The starting design is an 84-residue minibinder that sits against an SCP domain-containing protein from Ancylostoma, using mainly its loops and its third and fourth helices.

Target sequence: MHFSSEHCSNQTEMNTDPAREIFVNLHNSYRATVAKGGLQMTNGKKSRACPRMKQLLISSYSCALEAEAYATAKQCLTTDPDVENENWFIATAANKKEAATKAMEAWYNEITTSYMVQATGSQNLLLPSLKIRHFARIVWDLNTQVGCAVHKCGNKFHAVCRYGKGVGVYGSPIYFMGPRACNQCLDKCVDGALCPP

Starting binder sequence: QLDFADANLTPAERREHRRQLRRLLRRELRELEASAGGEDPELAAGGYGPTNQLRRLLKDTGDYPDEDLVAVLAYFRREQRARQ

This is the structural model for those sequences.
Amino acid sequence: MHFSSEHCSNQTEMNTDPAREIFVNLHNSYRATVAKGGLQMTNGKKSRACPRMKQLLISSYSCALEAEAYATAKQCLTTDPDVENENWFIATAANKKEAATKAMEAWYNEITTSYMVQATGSQNLLLPSLKIRHFARIVWDLNTQVGCAVHKCGNKFHAVCRYGKGVGVYGSPIYFMGPRACNQCLDKCVDGALCPP
Amino acid sequence: QLDFADANLTPAERREHRRQLRRLLRRELRELEASAGGEDPELAAGGYGPTNQLRRLLKDTGDYPDEDLVAVLAYFRREQRARQ
Repeated sequence: MHFSSEHCSNQTEMNTDPAREIFVNLHNSYRATVAKGGLQMTNGKKSRACPRMKQLLISSYSCALEAEAYATAKQCLTTDPDVENENWFIATAANKKEAATKAMEAWYNEITTSYMVQATGSQNLLLPSLKIRHFARIVWDLNTQVGCAVHKCGNKFHAVCRYGKGVGVYGSPIYFMGPRACNQCLDKCVDGALCPP
Repeated sequence: QLDFADANLTPAERREHRRQLRRLLRRELRELEASAGGEDPELAAGGYGPTNQLRRLLKDTGDYPDEDLVAVLAYFRREQRARQ
């Protein structure tokens, strides 16, 4: 499944290097992994499943969110602006596809040095002390929109993704927990993990 | 003023500041409940409206670090100003 070279008409840098497919595929891969549950966390617990983790469709990829991501990437900032619906990363990479991969890994791997509060009766809340906000933006269960940009800033790449409304909110569940992946989309389950939007 | 970065707070002072934080969060919840008709219906249907989010926080708050409560209070105050 591929983006055309003119998918977002005003974003020529992304049109000439198909990093969009890397971003969409890795988001779905990470979302599927999280939806299945069972991630080992630093508090000695395994993560719980998500019964309704939405699939991000290529047809729903947002050129508007990509344009916002480009606006951030073009600033060539030296520190994470921590915009509420945005993931930001500086990558040392050979090309934009490698930069996209490294950004996704960096954001997702926040969970490998942290945990989610998921004991019985808890609400799986995103809290500042967990230091997993970039991870949380990737795995927000209701999100169906993403748009990303990679811009070369000197000898490094700035990778930025923007997400749909409601993503990355402190005090909100990182995702809703349930008994198993796809429990709320049984016959429509994709790859044993994701619910179509 | 609540400055939870101050390393010199006594345990009693920390408990009182934490009680104030919870009181302020409950006030924000009451204001959200009074204006709940303005929430995005798609988010609310999915359980992610700010009223439900704050209810969940207050239900779970017993052991959250003060840093988290301060950040969440600041977030909801910004949200309330944005809706007005």

The binder's loop residue Y48 lies against target W140, D141, L142, P173 and F176, while helix 4 runs past target L127, P128, S129 and V169. Every structure described here, and every gain, loss or lack of change in binding, comes from computation and has not been measured. Each mutant is compared with its parent, the best design up to that point. Residues belong to the binder unless marked as the target's.

The first mutant is Y48W/D68P. Y48 hydrogen-bonds to target D141 within its patch, and D68, in helix 4, rests on target L127 and P128 and hydrogen-bonds to S129. Judged against the parent, the pair confers diminished predicted binding, and the starting design stays. No reliable pose emerges. Tryptophan lacks the tyrosine hydroxyl and proline lacks the aspartate carboxylate, so either could remove a polar anchor.

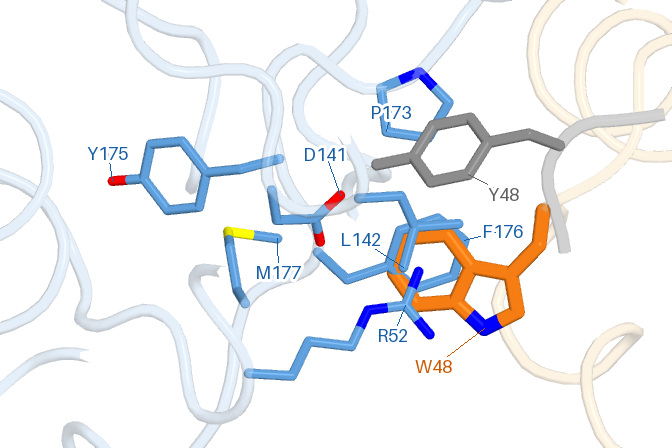
Y48W laid onto the parent's pose near target D141, P173 and F176, with the old side chain gray, the new one orange and target residues blue. The close-ups each come from a single predicted structure, whose polar contacts are dashed; the discussion ignores those that don't recur across predictions.

D40E/L57W/Y64F/D68G alters D68 and three other positions. Loop residue D40 forms a salt bridge with target K165, L57 in helix 3 grazes target L125, and loop residue Y64 lies on target L127. Predicted engagement of the target wanes sharply, and the mutant is dropped. It cannot be placed with confidence. Glycine at 68 is a plausible contributor, since it cannot make side-chain hydrogen bonds and tends to destabilize helices.

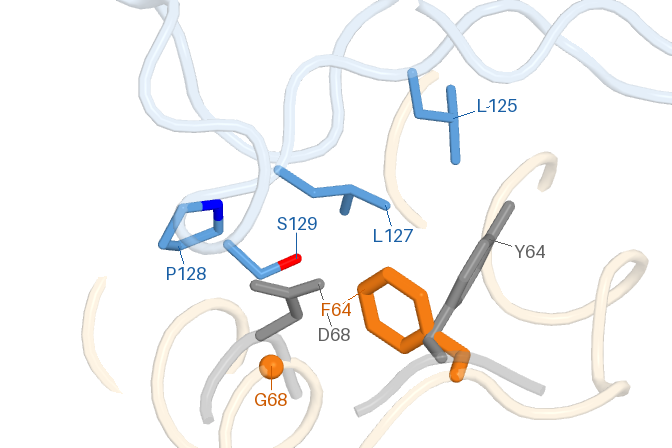
D68G and Y64F laid onto the parent's pose beside target L125, L127, P128 and S129.

In E28A/L43E/Q53I/P65K, the original E28 in helix 1 has no steady contact, L43 in helix 2 leans on target W140, Q53 in helix 3 hydrogen-bonds to target S172, and loop residue P65 brushes target S129. Once these mutations are made, the binder is expected to grip the target far more tightly, and this mutant becomes the parent. The pose shifts. I53 nestles against target Q123, L125 and P173, with a backbone hydrogen bond to Q123, and K65 meets target S129. Salt bridges join E43 to target R52 and the unchanged R78 to target E84. A hydrophobic side chain suits the leucine and proline around position 53, although no single mutation can be credited.

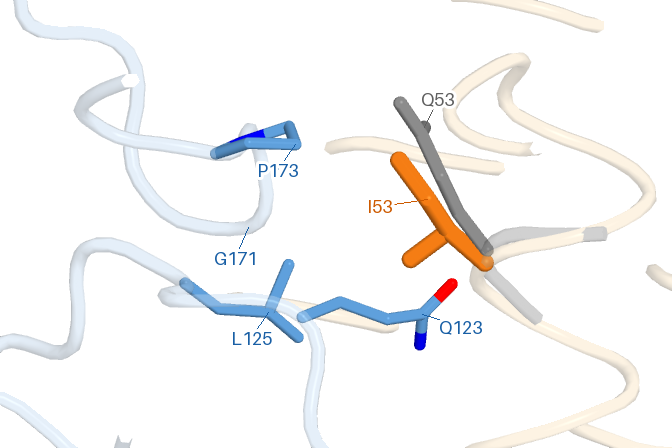
Q53I near target Q123, L125 and P173, with the old binder laid onto the new pose.

R56N/D63Q/E67K changes R56 in helix 3, which rests on target Q123, loop residue D63, which has no steady partner, and E67 in helix 4, which touches target S129. The combination probably makes no difference to predicted binding, so the parent is retained. N56 still meets target Q123, and Q63 skims target V117 and S122. K67 contacts target P128 and S129 but approaches the like charge of K131, so small gains and costs may cancel.

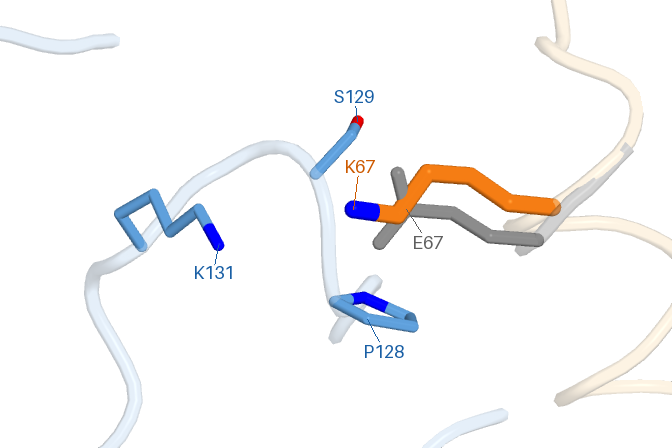
E67K beside target P128, S129 and K131.

E42Q/A71Y replaces E42 in helix 2, here salt-bridged to target R52, and A71 in helix 4, which sits against target P128 and Y170. The computed effect on binding is a large reduction, and neither mutation is kept. Q42 loses the salt bridge. Y71 keeps the same neighbors, but the pose moves, taking Y48 off target P173 and F176 and I53 off target L125. The large ring may push the binder out of a closely fitting position.

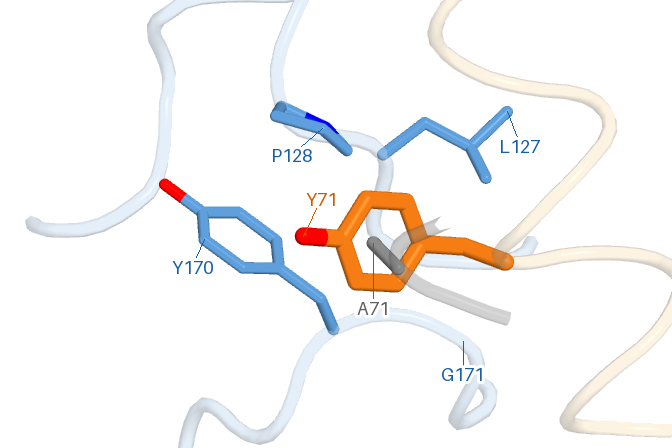
A71Y beside target L127, P128 and Y170.

I53L/L57Y/K65Y/E67Q acts on I53 in its site at target Q123, L125 and P173, on the lightly touching L57, and on K65 and E67, both against target S129. For predicted binding, the set is strongly detrimental and is discarded. L53 retains only target Q123. In the shifted pose, Y48 leaves target P173 and F176, and Y64 leaves target L127. Leucine branches differently from isoleucine and may fit less well, or the added tyrosines may displace the binder.

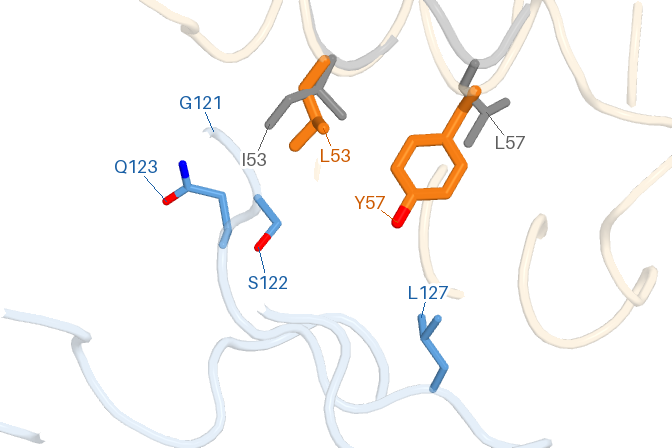
I53L and L57Y near target G121, S122, Q123 and L127, with the old binder laid onto the new pose.

The next mutant is D40Y/L57I/A71V. In this parent D40 has no steady contact, L57 grazes target Q123 and L125, and A71 faces target P128 and Y170. The mutations confer greatly diminished modelled binding, and the parent stands. I57 settles on target L125 and V71 keeps the alanine's partners, while the bridge from R78 to target E84 disappears. These modest changes do not readily explain the size of the loss, though valine may crowd position 71 and favors helices less than alanine does.

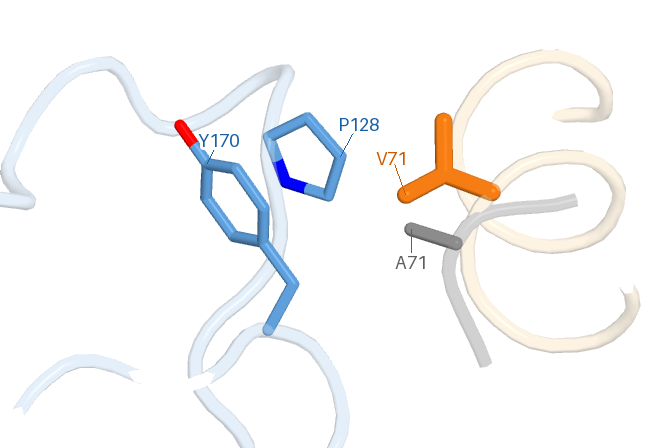
A71V against target P128 and Y170.

E67Q/V72N changes two helix 4 residues, E67 at target S129 and V72, which lightly touches target L127 and G171. Engagement of the target is predicted to fall steeply, so the pair is set aside. No dependable pose is available to explain the result. Asparagine is polar and a poor helix former, which could unsettle this binding helix, but E67Q has also appeared in another much weaker mutant.

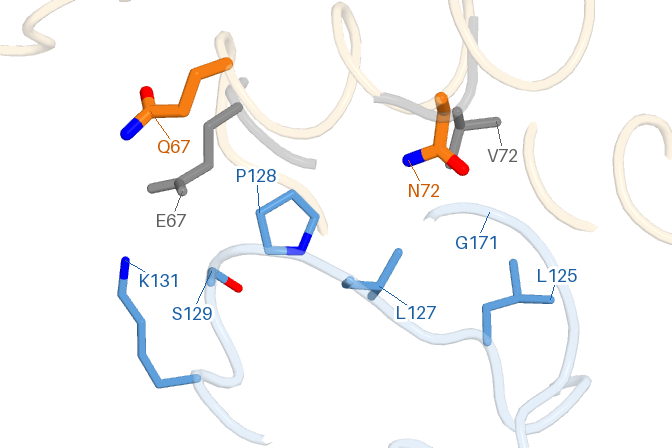
E67Q and V72N laid onto the parent's pose near target L127, P128, S129 and G171.

I53Q/R56Q/E67A/Q84R restores the original glutamine at 53, replaces R56 at target Q123 and E67 at target S129, and alters the noncontacting final residue. With these mutations the binder is expected to hold the target more loosely, and they are not carried forward. Q53 touches target Q123 and P173 but loses L125 and the backbone hydrogen bond, while Q56 moves to target G121. A71 also loses target Y170. The result is consistent with a preference for isoleucine at 53, without isolating it.

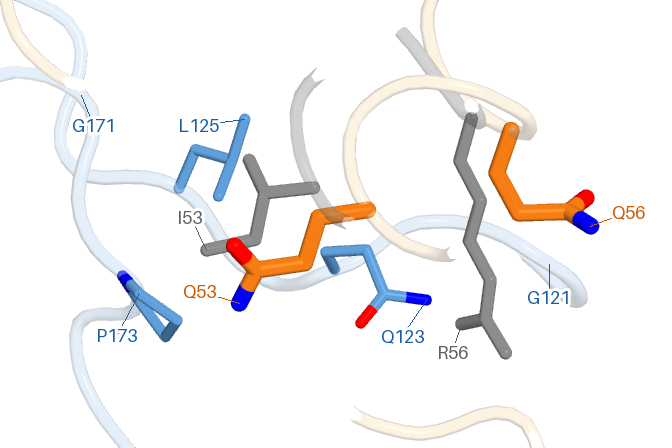
I53Q and R56Q near target G121, Q123, L125 and P173.

I53Q/R56S/E67S/D68E revisits the first three of those positions and lengthens D68, which hydrogen-bonds to both the backbone and side chain of target S129. The set probably impairs binding severely, according to the prediction, and the parent is unchanged. The model finds no trustworthy pose. Glutamate preserves the charge at 68 but may reach too far for these bonds, compounding any loss of packing at 53.

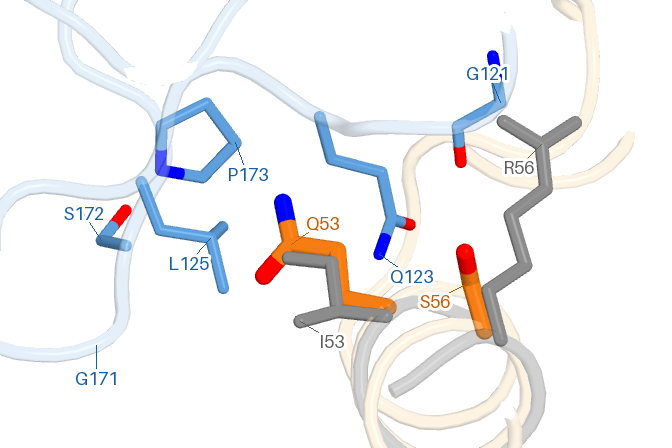
I53Q and R56S laid onto the parent's pose near target G121, Q123, L125 and P173.

E42D/E43K/I53V/D68T alters both glutamates paired with target R52, along with I53 at target Q123, L125 and P173 and D68 at target S129. The predicted effect is a large reduction in binding, and the mutant is dropped. Its placement is uncertain. Lysine at 43 could repel the target's arginine, valine offers less hydrophobic surface, and threonine lacks the carboxylate, so several causes are possible.

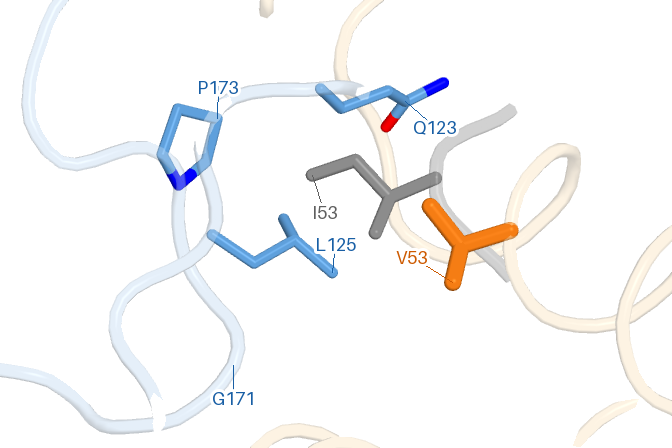
I53V near target Q123, L125 and P173.

Y48L/Y64V/R78H replaces Y48, which in this parent lies on target Q123, P173 and F176, Y64 on target L127, and R78 in helix 4, paired with target E84. For computed binding, the mutations are highly detrimental, and none is retained. The binder adopts a different pose, in which L48 only skims target S172, V64 still meets target L127 and H78 has no steady contact. Leucine probably cannot replace the broad ring that spans the target's proline and phenylalanine.

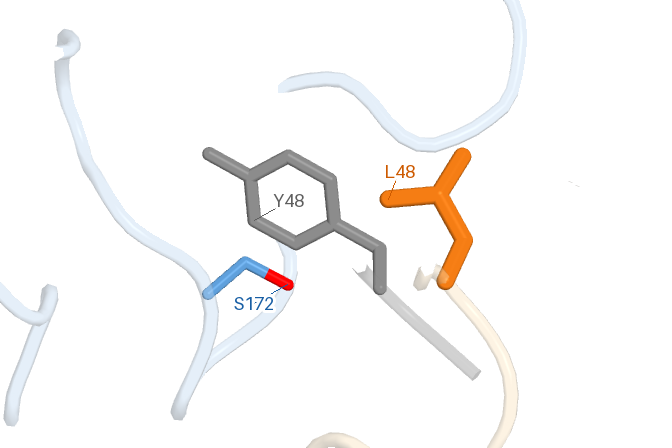
Y48L near target S172, with the old binder laid onto the new pose.

E42D/Y75H/R78E changes the residues bridging to target R52 and E84, together with Y75 in helix 4, which covers target V169, G171 and S172. It confers essentially no change in predicted binding, and the parent stays. H75 keeps target V169 and G171 and hydrogen-bonds to S172. Both salt bridges vanish, suggesting that they matter little or that histidine compensates. Their loss alone is therefore a doubtful explanation for the earlier declines.

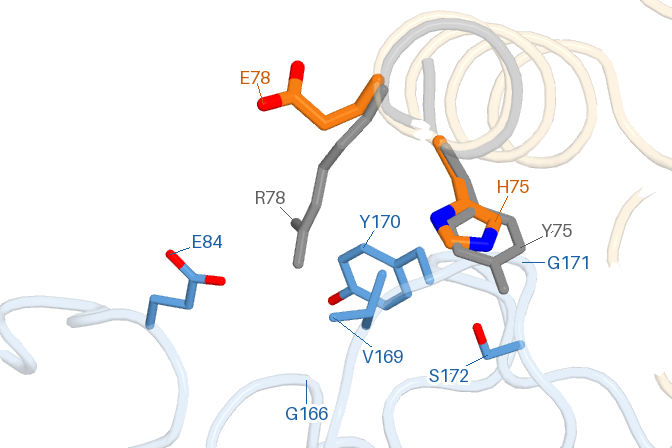
Y75H and R78E near target E84, V169, G171 and S172.

N52S/L57V/E67K changes two helix 3 residues, N52 grazing target Q123 and L57 grazing target Q123 and L125, plus E67 at target S129. Modelled engagement of the target intensifies, and this mutant becomes the parent. S52 hydrogen-bonds to target Q123, and the unchanged R56 now lies on target G121 and bonds to its backbone. V57 makes only slight contact, and K67 again sits near target K131. Smaller side chains may let helix 3 settle closer, a likelier explanation than E67K, which also appeared in a neutral mutant.

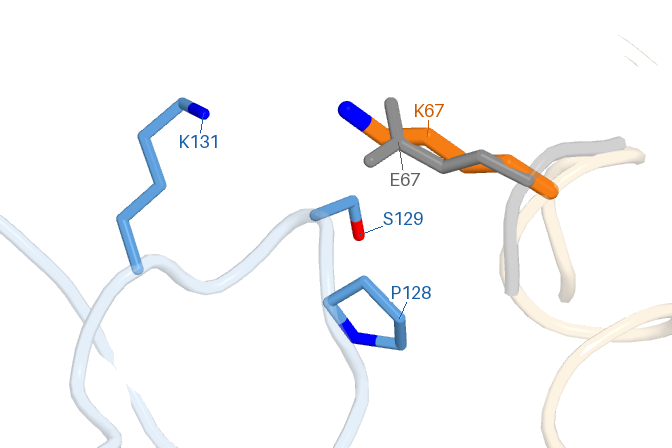
E67K near target P128, S129 and K131.

H17Q/E79V changes H17 in helix 1 and E79 in helix 4, neither of which steadily touches the target. Once they are made, the binder is predicted to grip more tightly, and both are carried forward. The new residues also lack steady contacts, so the interface does not explain the gain. An effect on the binder's own fold is possible.

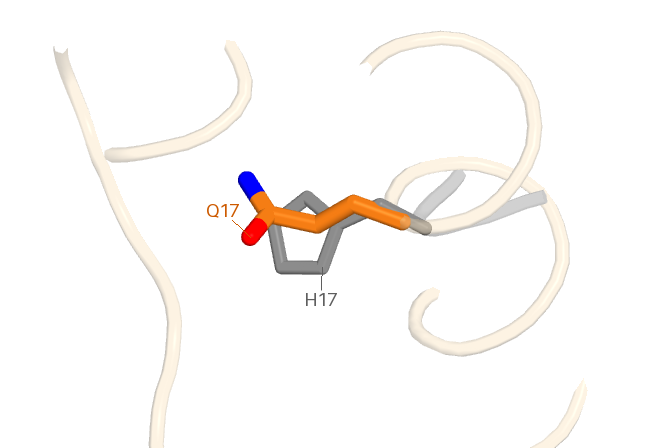
H17Q, with no target residue close enough to be drawn.

Y48G/I53L/R56A/A71G acts on four interface residues. Y48 now also hydrogen-bonds to the backbone of target M177, and R56 to the backbone of target T120 and G121. I53 occupies its usual site, and A71 touches target P128. The prediction is that the set probably impairs binding greatly, so the parent is kept. No convincing pose remains, as might be expected when both packing surface and side-chain hydrogen bonds are stripped away.

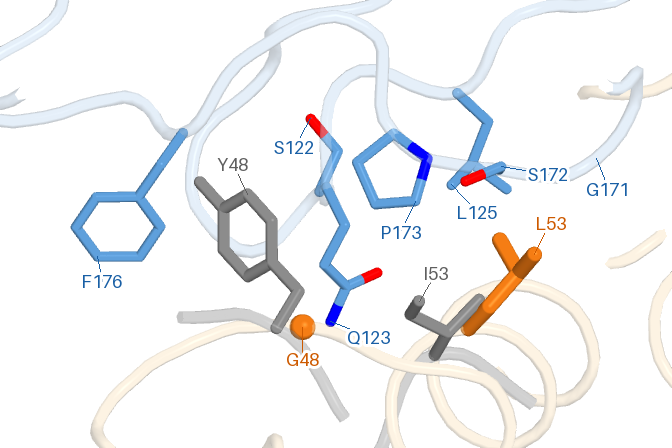
Y48G and I53L laid onto the parent's pose near target Q123, L125, P173 and F176.

G46N/Y64H/R78W replaces loop residue G46, whose backbone hydrogen-bonds to target R52, along with Y64 on target L127 and R78 at target E84. The expected effect on binding is a large reduction, and the mutant is discarded. N46 meets target F176 but loses the backbone bond, H64 only brushes target L127, and W78 has no steady partner. Y48 and I53 both lose target Q123, and R56 loses target T120. Glycine may permit a loop shape that positions these neighbors.

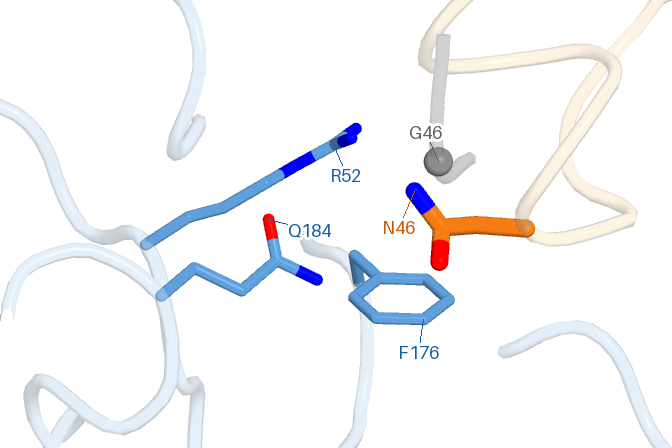
G46N near target R52, F176 and Q184.

The best design overall is the mutant that added H17Q/E79V, and it carries H17Q/E28A/L43E/N52S/Q53I/L57V/P65K/E67K/E79V relative to the start. Its interface is modelled with confidence, and its predicted binding is far better than that of the starting design.

Final binder sequence: QLDFADANLTPAERREQRRQLRRLLRRALRELEASAGGEDPEEAAGGYGPTSILRRVLKDTGDYKDKDLVAVLAYFRRVQRARQ

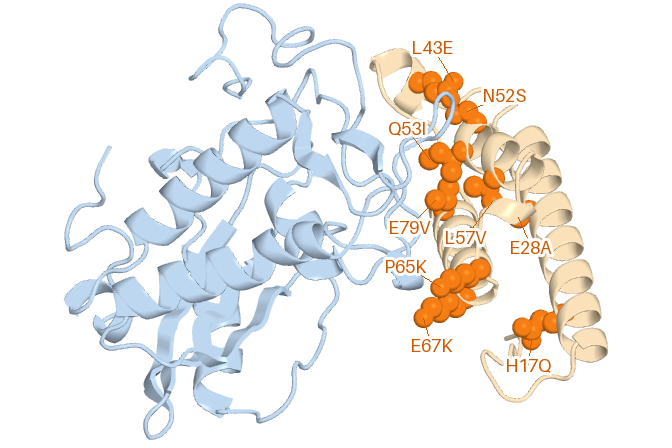
The final complex, with the target pale blue, the binder pale orange and the side chains that differ from the start as orange spheres.

Because every mutant combines several mutations, preferences at single positions remain inferences. The predictions favor tyrosine at 48, spanning target Q123, P173 and F176 and bonding to the M177 backbone, and isoleucine at 53 against target Q123, L125 and P173. Around these, they favor glycine at 46 for its backbone bond to target R52, small residues at 52 and 57, and arginine at 56 to reach the backbone of target T120 and G121. Along target L127 to S129, they favor tyrosine at 64, a short hydrogen-bond acceptor in aspartate at 68, and a compact alanine at 71, with lysines accommodated at 65 and 67. Position 75 accepts a tyrosine or histidine ring over target V169 and G171, and the salt bridge from position 78 appears dispensable. The predictions disfavor bulky aromatics at 57, anything larger than alanine at 71, and replacement of Y48, I53, Y64 or D68, even by chemically similar residues.